Researcher: The target is a DUF4183 domain-containing protein from Bacillales, possibly a single domain of it: MINTPKRLYVNLPGTTITTAYTVPALTTTIVKNIHIANNTSVVSTVTIHLVPFGQTAANSNKIIASYPVKPNDSISVDLSSVLHSGDTIQVSQGTASAISVYISGVECV

The starting binder is a nanobody: QLQLVESGGGLVQAGGSMRLSCAASRNIIDYITGWHRQAPGKQRELVAKIRDDITTYADSVKGRFTISRDNTKNTVYLQMNSLKVEDTAVYYCAALDSYTLGGYWGQGTQVTVSS

This is the structural model for those sequences.
């Protein structure tokens, strides 16, 4: 077994839900931390889904639901969420170019 | 770059046996290789994987399925014995580059187990 710490996603999400990360073949991914920062002087929201393969983003797989992040502030969420091959992390924000998202985890093969 | 092509799927009666093959387009010695499956309405799940003769199996198939690999033929096999209706799924061959951790998938082959 090989366990590789990895940056799963580092970007500014769009205002529509999009795929941030897809678990590779023969891999189990443990999502360990989601760090979220608001780079602006106004409140902006963030939404994050952990979507099982074959599903679409929906309330049933939403883990952060339009959460308001204060201006020039950040939040950090510690997790131990298990994703299997083909599962995705999907992200969006309420305001264009406001929220940056850094997702850390471990890929186990 | 690496292409994977499954063969050997089809219809089989419960209690029967079937062997799946996965032909790789190039040498696979430096790859972790294996099989996933997805039944209708279910999540895709790992069935078996093999790396340097070390094998891993899902609990649901242990003792019934055997994964093997022939590096001279660049082929991965899944021998499925004592098949159950619950084994009905599309079976996907998969490979993971041991160095880059880049992953590759076949197109899948349908296995249908009838009672």
């Amino acid at each position: 077994m090989i366990n590789t710490p990895k940056r799963l996603y580092v970007n500014l999400p769009g205002t529509t839900i999009t795929t941030a990360y897809t678990v590779p073949a023969l891999t189990t991914t443990i999502v360990k931390n989601i760090h979220i920062a608001n780079n602006t002087s106004v409140v902006s929201t963030v939404t994050i889904h952990l979507v099982p393969f074959g599903q679409t983003a929906a309330n049933s797989n939403k883990i952060i639901a339009s959460y308001p992040v204060k201006p020039n502030d950040s939040i950090s969420v510690d997790l131990s969420s298990v994703l299997h091959s083909g599962d995705t992390i999907q992200v969006s924000q309420g305001t264009a170019s406001a929220i940056s998202v850094y997702i850390s985890g471990v890929e186990c093969v | 770059q690496l292409q994977l092509v499954e063969s050997g799927g089809g219809l089989v009666q419960a209690g029967g046996s079937m062997r799946l093959s996965c032909a790789a387009s190039r040498n696979i010695i430096d790859y972790i290789t294996g099989w996933h499956r997805q039944a209708p309405g279910k999540q895709r799940e790992l069935v078996a994987k093999i790396r340097d003769d070390i094998t891993t199996y899902a609990d649901s198939v242990k003792g019934r399925f055997t994964i093997s690999r022939d590096n001279t033929k660049n082929t991965v096999y899944l021998q499925m014995n004592s098949l159950k209706v619950e084994d009905t799924a599309v079976y996907y061959c998969a490979a993971l580059d041991s160095y880059t951790l880049g992953g590759y998938w076949g197109q899948g082959t349908q296995v249908t187990v009838s009672s």

Where does it sit?

Modeller: On a patch of loops and strands. Target Leu26 meets binder Ile32, His36 and Ala94, and target Val109 meets binder Ile32 and Leu96. The nanobody framework also rests against target Ala25, Pro52, Phe53 and Ser85. Numbering is sequential along each chain, not an antibody scheme. Every structure and binding outcome here is a computed prediction, not a measurement.

Researcher: What does G102K do in the binder's CDR3?

Modeller: Predicted affinity rises, and this mutant becomes the baseline. Neither glycine nor lysine keeps a lasting contact with the target, so the contacts don't explain the gain.

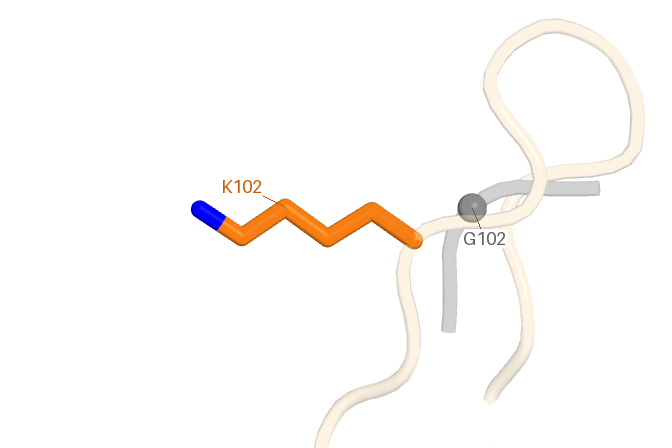
G102K, with no target residue near enough to draw; close-ups show old side chains in gray, new ones in orange and target residues in blue. In every panel, a dashed line is a polar contact in that particular model; the text goes by what most predictions agree on, which may be fewer bonds.

Researcher: And L96G, in the same loop?

Modeller: It is predicted to bind more weakly than the baseline. Leucine lies against target Leu26 and Val109; glycine removes that hydrophobic side chain, which may be why the nanobody can no longer be placed reliably.

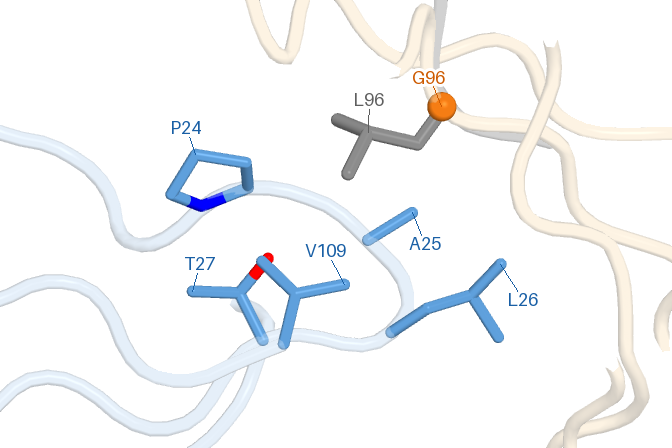
L96G with target Ala25, Leu26 and Val109.

Researcher: What about D30N in CDR1?

Modeller: Predicted binding is essentially unchanged, so Asp30 stays. Neither residue engages the target consistently, and the negative charge seems to matter little.

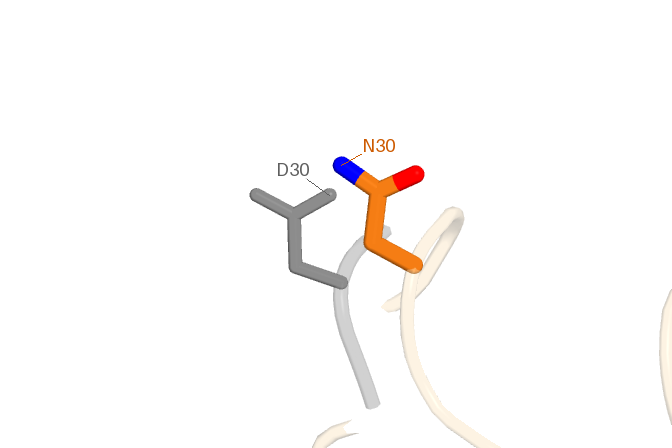
D30N, with no target residue close enough to show.

Researcher: How does T33I+A94V fare?

Modeller: It comes out behind in the prediction. Binder Thr33 grazes target Leu26 and binder Ala94 sits against it, whereas the mutant has no dependable pose. The added bulk may crowd that leucine, but either substitution could be responsible.

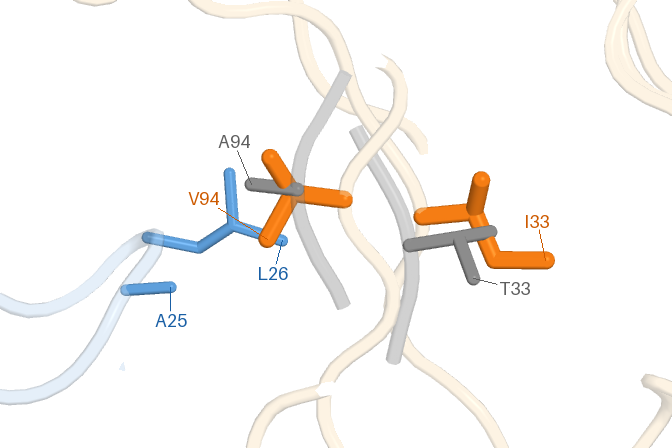
T33I+A94V with target Ala25 and Leu26.

Researcher: What happens with G34L in CDR1?

Modeller: Predicted affinity falls sharply. Gly34 lies just within reach of target Leu26, and the mutant's docking is uncertain. Having no side chain here probably leaves space that the target needs.

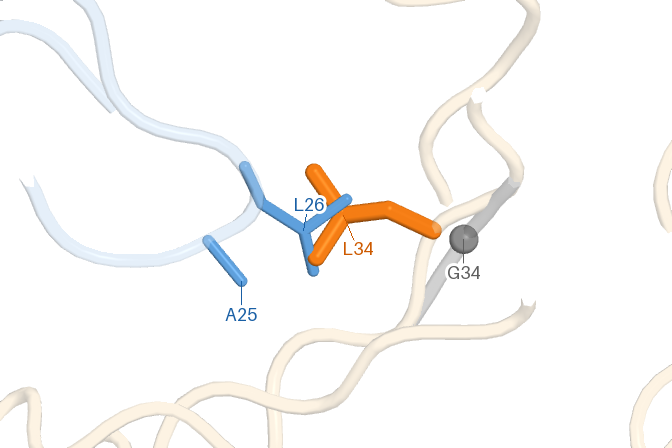
G34L laid onto the earlier pose, with target Ala25 and Leu26.

Researcher: And L96A?

Modeller: Weaker binding is predicted. Alanine only skims target Ala25 and Leu26, giving up leucine's packing with target Leu26 and Val109. Binder Leu101 now meets that valine, apparently without making up the loss.

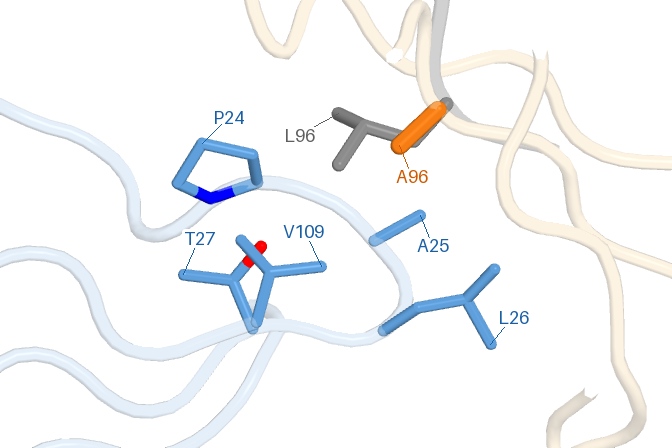
L96A with target Ala25, Leu26 and Val109.

Researcher: What does L101Y do in CDR3?

Modeller: It comes out level in the prediction and isn't kept. Leucine brushes target Pro24 and Glu107, while tyrosine leans on target Val109. A new contact need not bring a net gain.

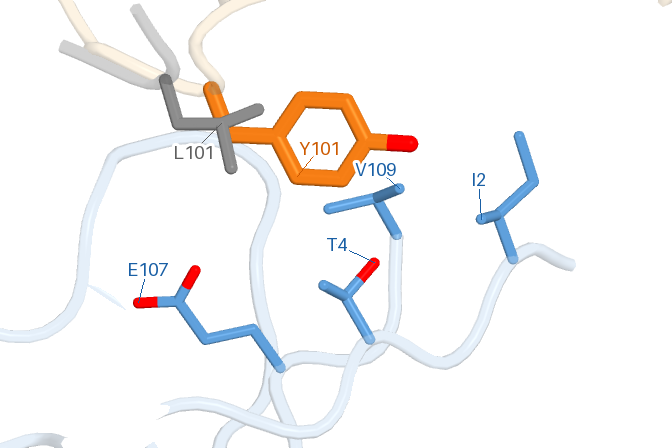
L101Y with target Ile2, Thr4, Glu107 and Val109.

Researcher: How about A94L?

Modeller: This mutant is predicted to bind much more weakly. Alanine's methyl group already reaches target Leu26, so leucine probably overfills the space, and no convincing arrangement emerges.

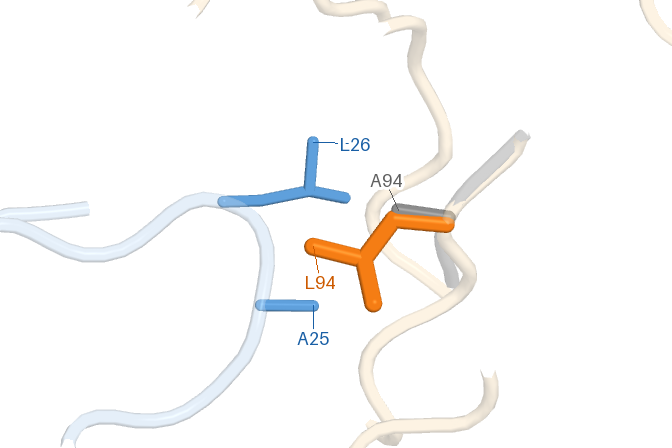
A94L overlaid on the earlier pose, with target Ala25 and Leu26.

Researcher: And I32M in CDR1?

Modeller: Predicted affinity holds about steady, and Ile32 stays. Methionine keeps the contact with target Leu26 but not Val109, and binder Arg51 loses its contact with target Ile2. Those two lost contacts may be less important than covering the leucine.

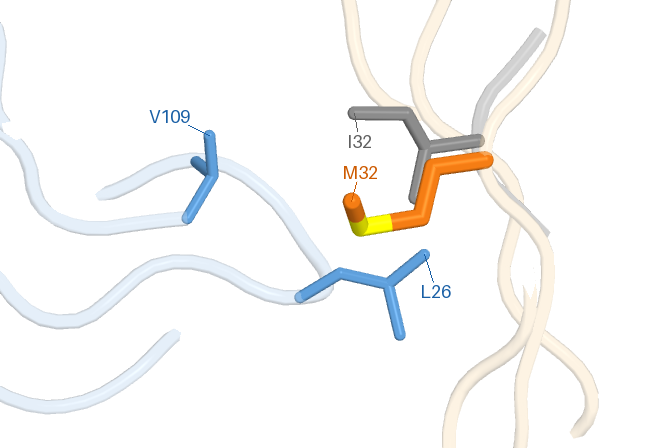
I32M with target Leu26 and Val109.

Researcher: What about I32V+A94V?

Modeller: Predicted affinity falls. The pair shortens one neighbour of target Leu26 and enlarges another, leaving the pose unresolved. Both mutants containing A94V come out behind, which casts suspicion on it without isolating it.

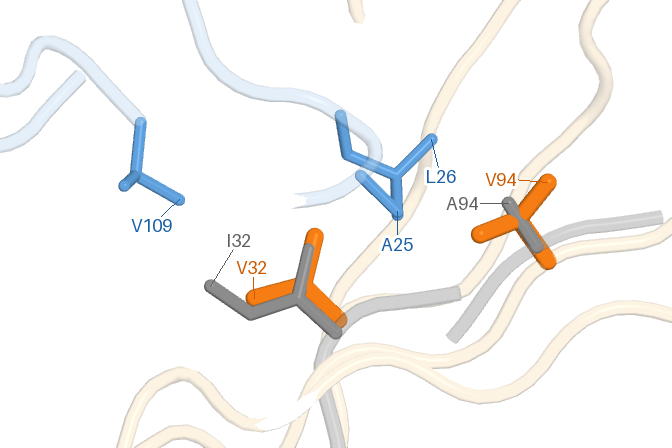
I32V+A94V with target Ala25, Leu26 and Val109.

Researcher: What does A94G give?

Modeller: It comes out far behind in the prediction, with no reliable placement. Glycine removes the methyl group touching target Leu26 and may loosen the backbone. Taken with A94L, this suggests a space sized for alanine.

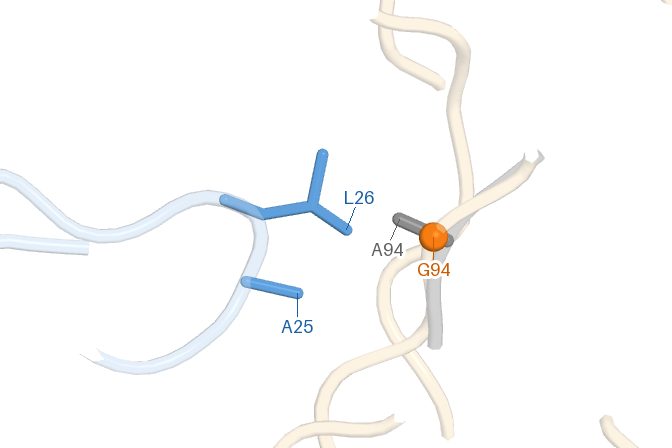
A94G with target Ala25 and Leu26.

Researcher: And I32L+G34W?

Modeller: Much weaker binding is predicted. Both original residues border target Leu26, and the mutant finds no clear seat on the target. Crowding by tryptophan would fit the G34L result, though I32L may contribute.

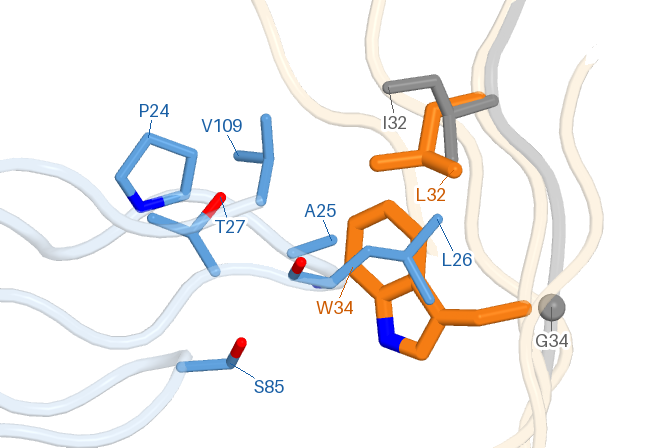
I32L+G34W laid onto the earlier pose, with target Ala25, Leu26, Ser85 and Val109.

Researcher: How does K49L+L96V do?

Modeller: Predicted affinity falls steeply, and the pose becomes uncertain. Lys49 in CDR2 lightly touches target Leu26 and Val109, which binder Leu96 contacts more fully. The pair removes a charge and shortens a hydrophobic side chain, and their effects can't be separated.

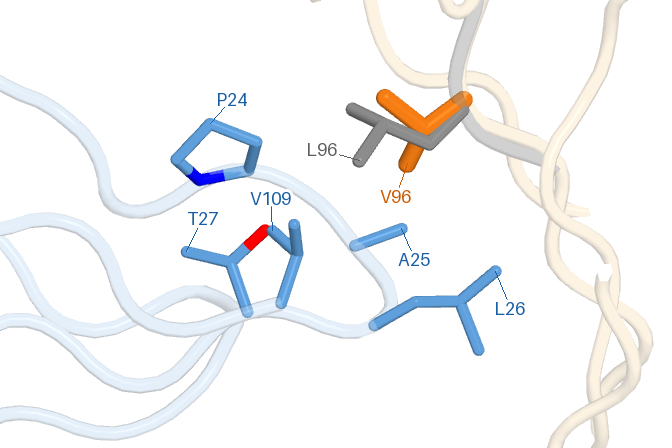
L96V overlaid on the earlier pose, with target Ala25, Leu26 and Val109.

Researcher: What about G34V?

Modeller: The prediction puts it far behind. Glycine's light touch on target Leu26 gives way to an ill-defined complex. Even valine seems too large here.

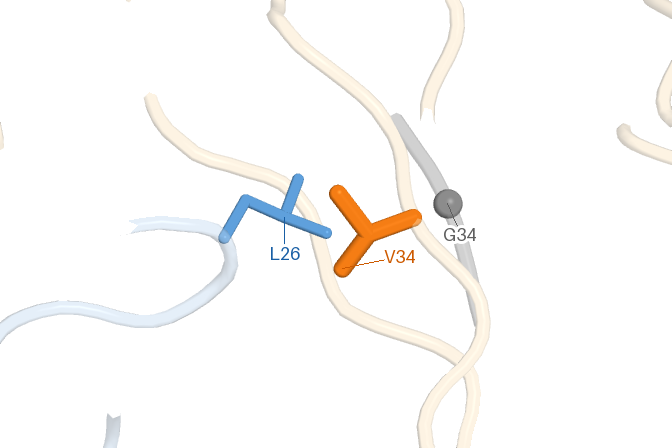
G34V laid onto the earlier pose, with target Leu26.

Researcher: And L101M?

Modeller: It is predicted to bind more tightly and joins G102K in the baseline. Where leucine only grazes target Pro24 and Glu107, methionine settles against target Glu107 and Val109. Its flexible, unbranched chain may follow this strand surface better than leucine or tyrosine can.

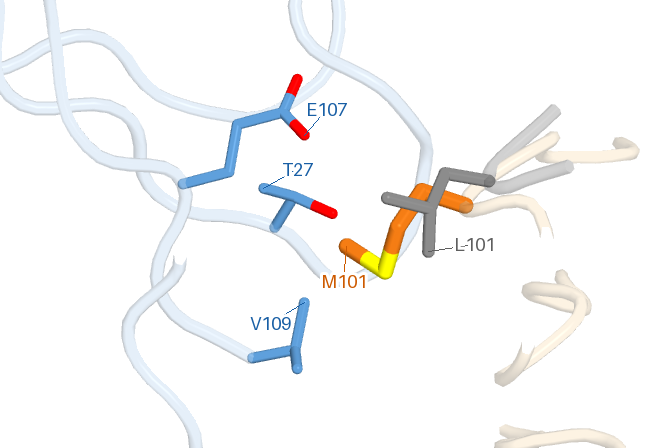
L101M with target Thr27, Glu107 and Val109.

Researcher: What happens with I32L+G103I?

Modeller: Predicted affinity falls far below the new baseline. There, binder Ile32 covers target Leu26 and Val109, and binder Gly103 just reaches target Ala25; the mutant has no trustworthy pose. Altered branching at 32 or bulk at 103 could be the cause.

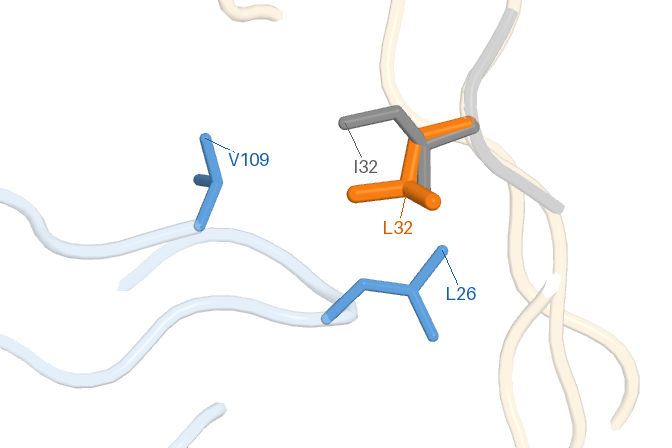
I32L overlaid on the earlier pose, with target Leu26 and Val109.

Researcher: And S98R+G103S, both in CDR3?

Modeller: This pair comes out ahead in the prediction, and both are kept. Unlike glycine, Ser103 nestles against target Ala25 and hydrogen-bonds to its backbone. Binder Leu46 also gains contact with target Leu26, while neither serine nor arginine at 98 holds a target contact. That points toward G103S, although no mutant isolates it.

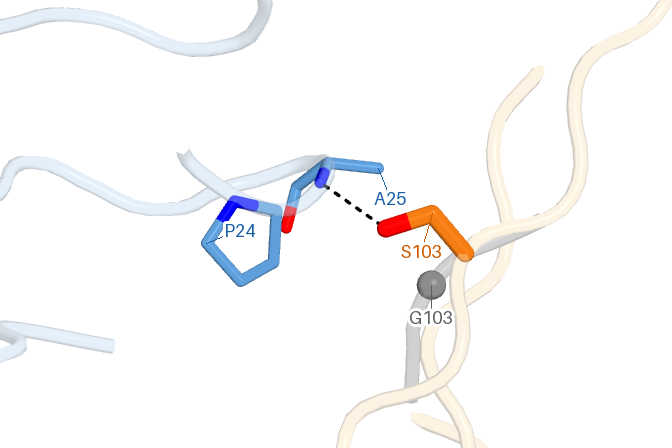
G103S with target Pro24 and Ala25.

Researcher: Which design is best overall?

Modeller: The one carrying S98R+L101M+G102K+G103S: QLQLVESGGGLVQAGGSMRLSCAASRNIIDYITGWHRQAPGKQRELVAKIRDDITTYADSVKGRFTISRDNTKNTVYLQMNSLKVEDTAVYYCAALDRYTMKSYWGQGTQVTVSS

It comes out far ahead of the start in the prediction, with moderate confidence in its interface. In this complex, binder Met101 rests on target Pro24 instead of Glu107 and Val109, so its exact partner is uncertain.

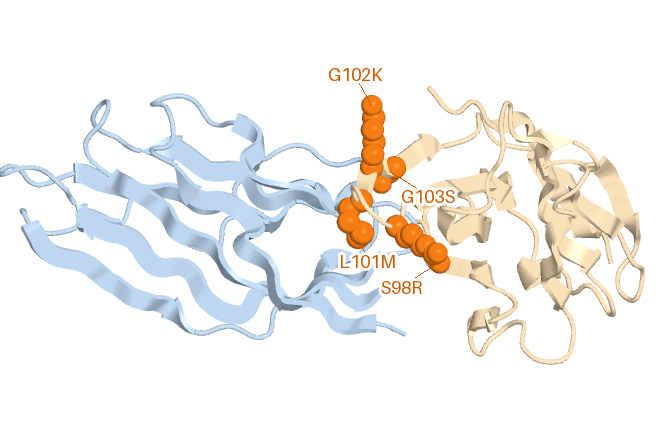
The whole final complex, with the target in pale blue, the binder in pale orange and side chains that differ from the start as orange spheres.

Researcher: What does this target want from a binder?

Modeller: The predictions favor a closely fitted, largely hydrophobic pocket for target Leu26. Binder Ile32, Leu46 and Ala94 surround its side chain, while binder His36 and Lys49 both touch it and hydrogen-bond to its backbone. Alongside, binder Trp105 covers target Ala25 and Ser85, and binder Arg44 lies against target Phe53.

On the binder, the preferred residues are glycine at 34, alanine at 94 and leucine at 96, with either isoleucine or methionine at 32. Around that core, the predictions favor flexible methionine at 101 and, more tentatively, a small hydrogen-bonding serine at 103. Lys102 helps for reasons the contacts don't reveal, and Arg98's own contribution is unknown.

They argue against adding bulk at 34, making 94 larger or smaller, and trimming 96. The space around target Leu26 appears to tolerate little change in size, and the predicted gains come from substitutions in nearby CDR3.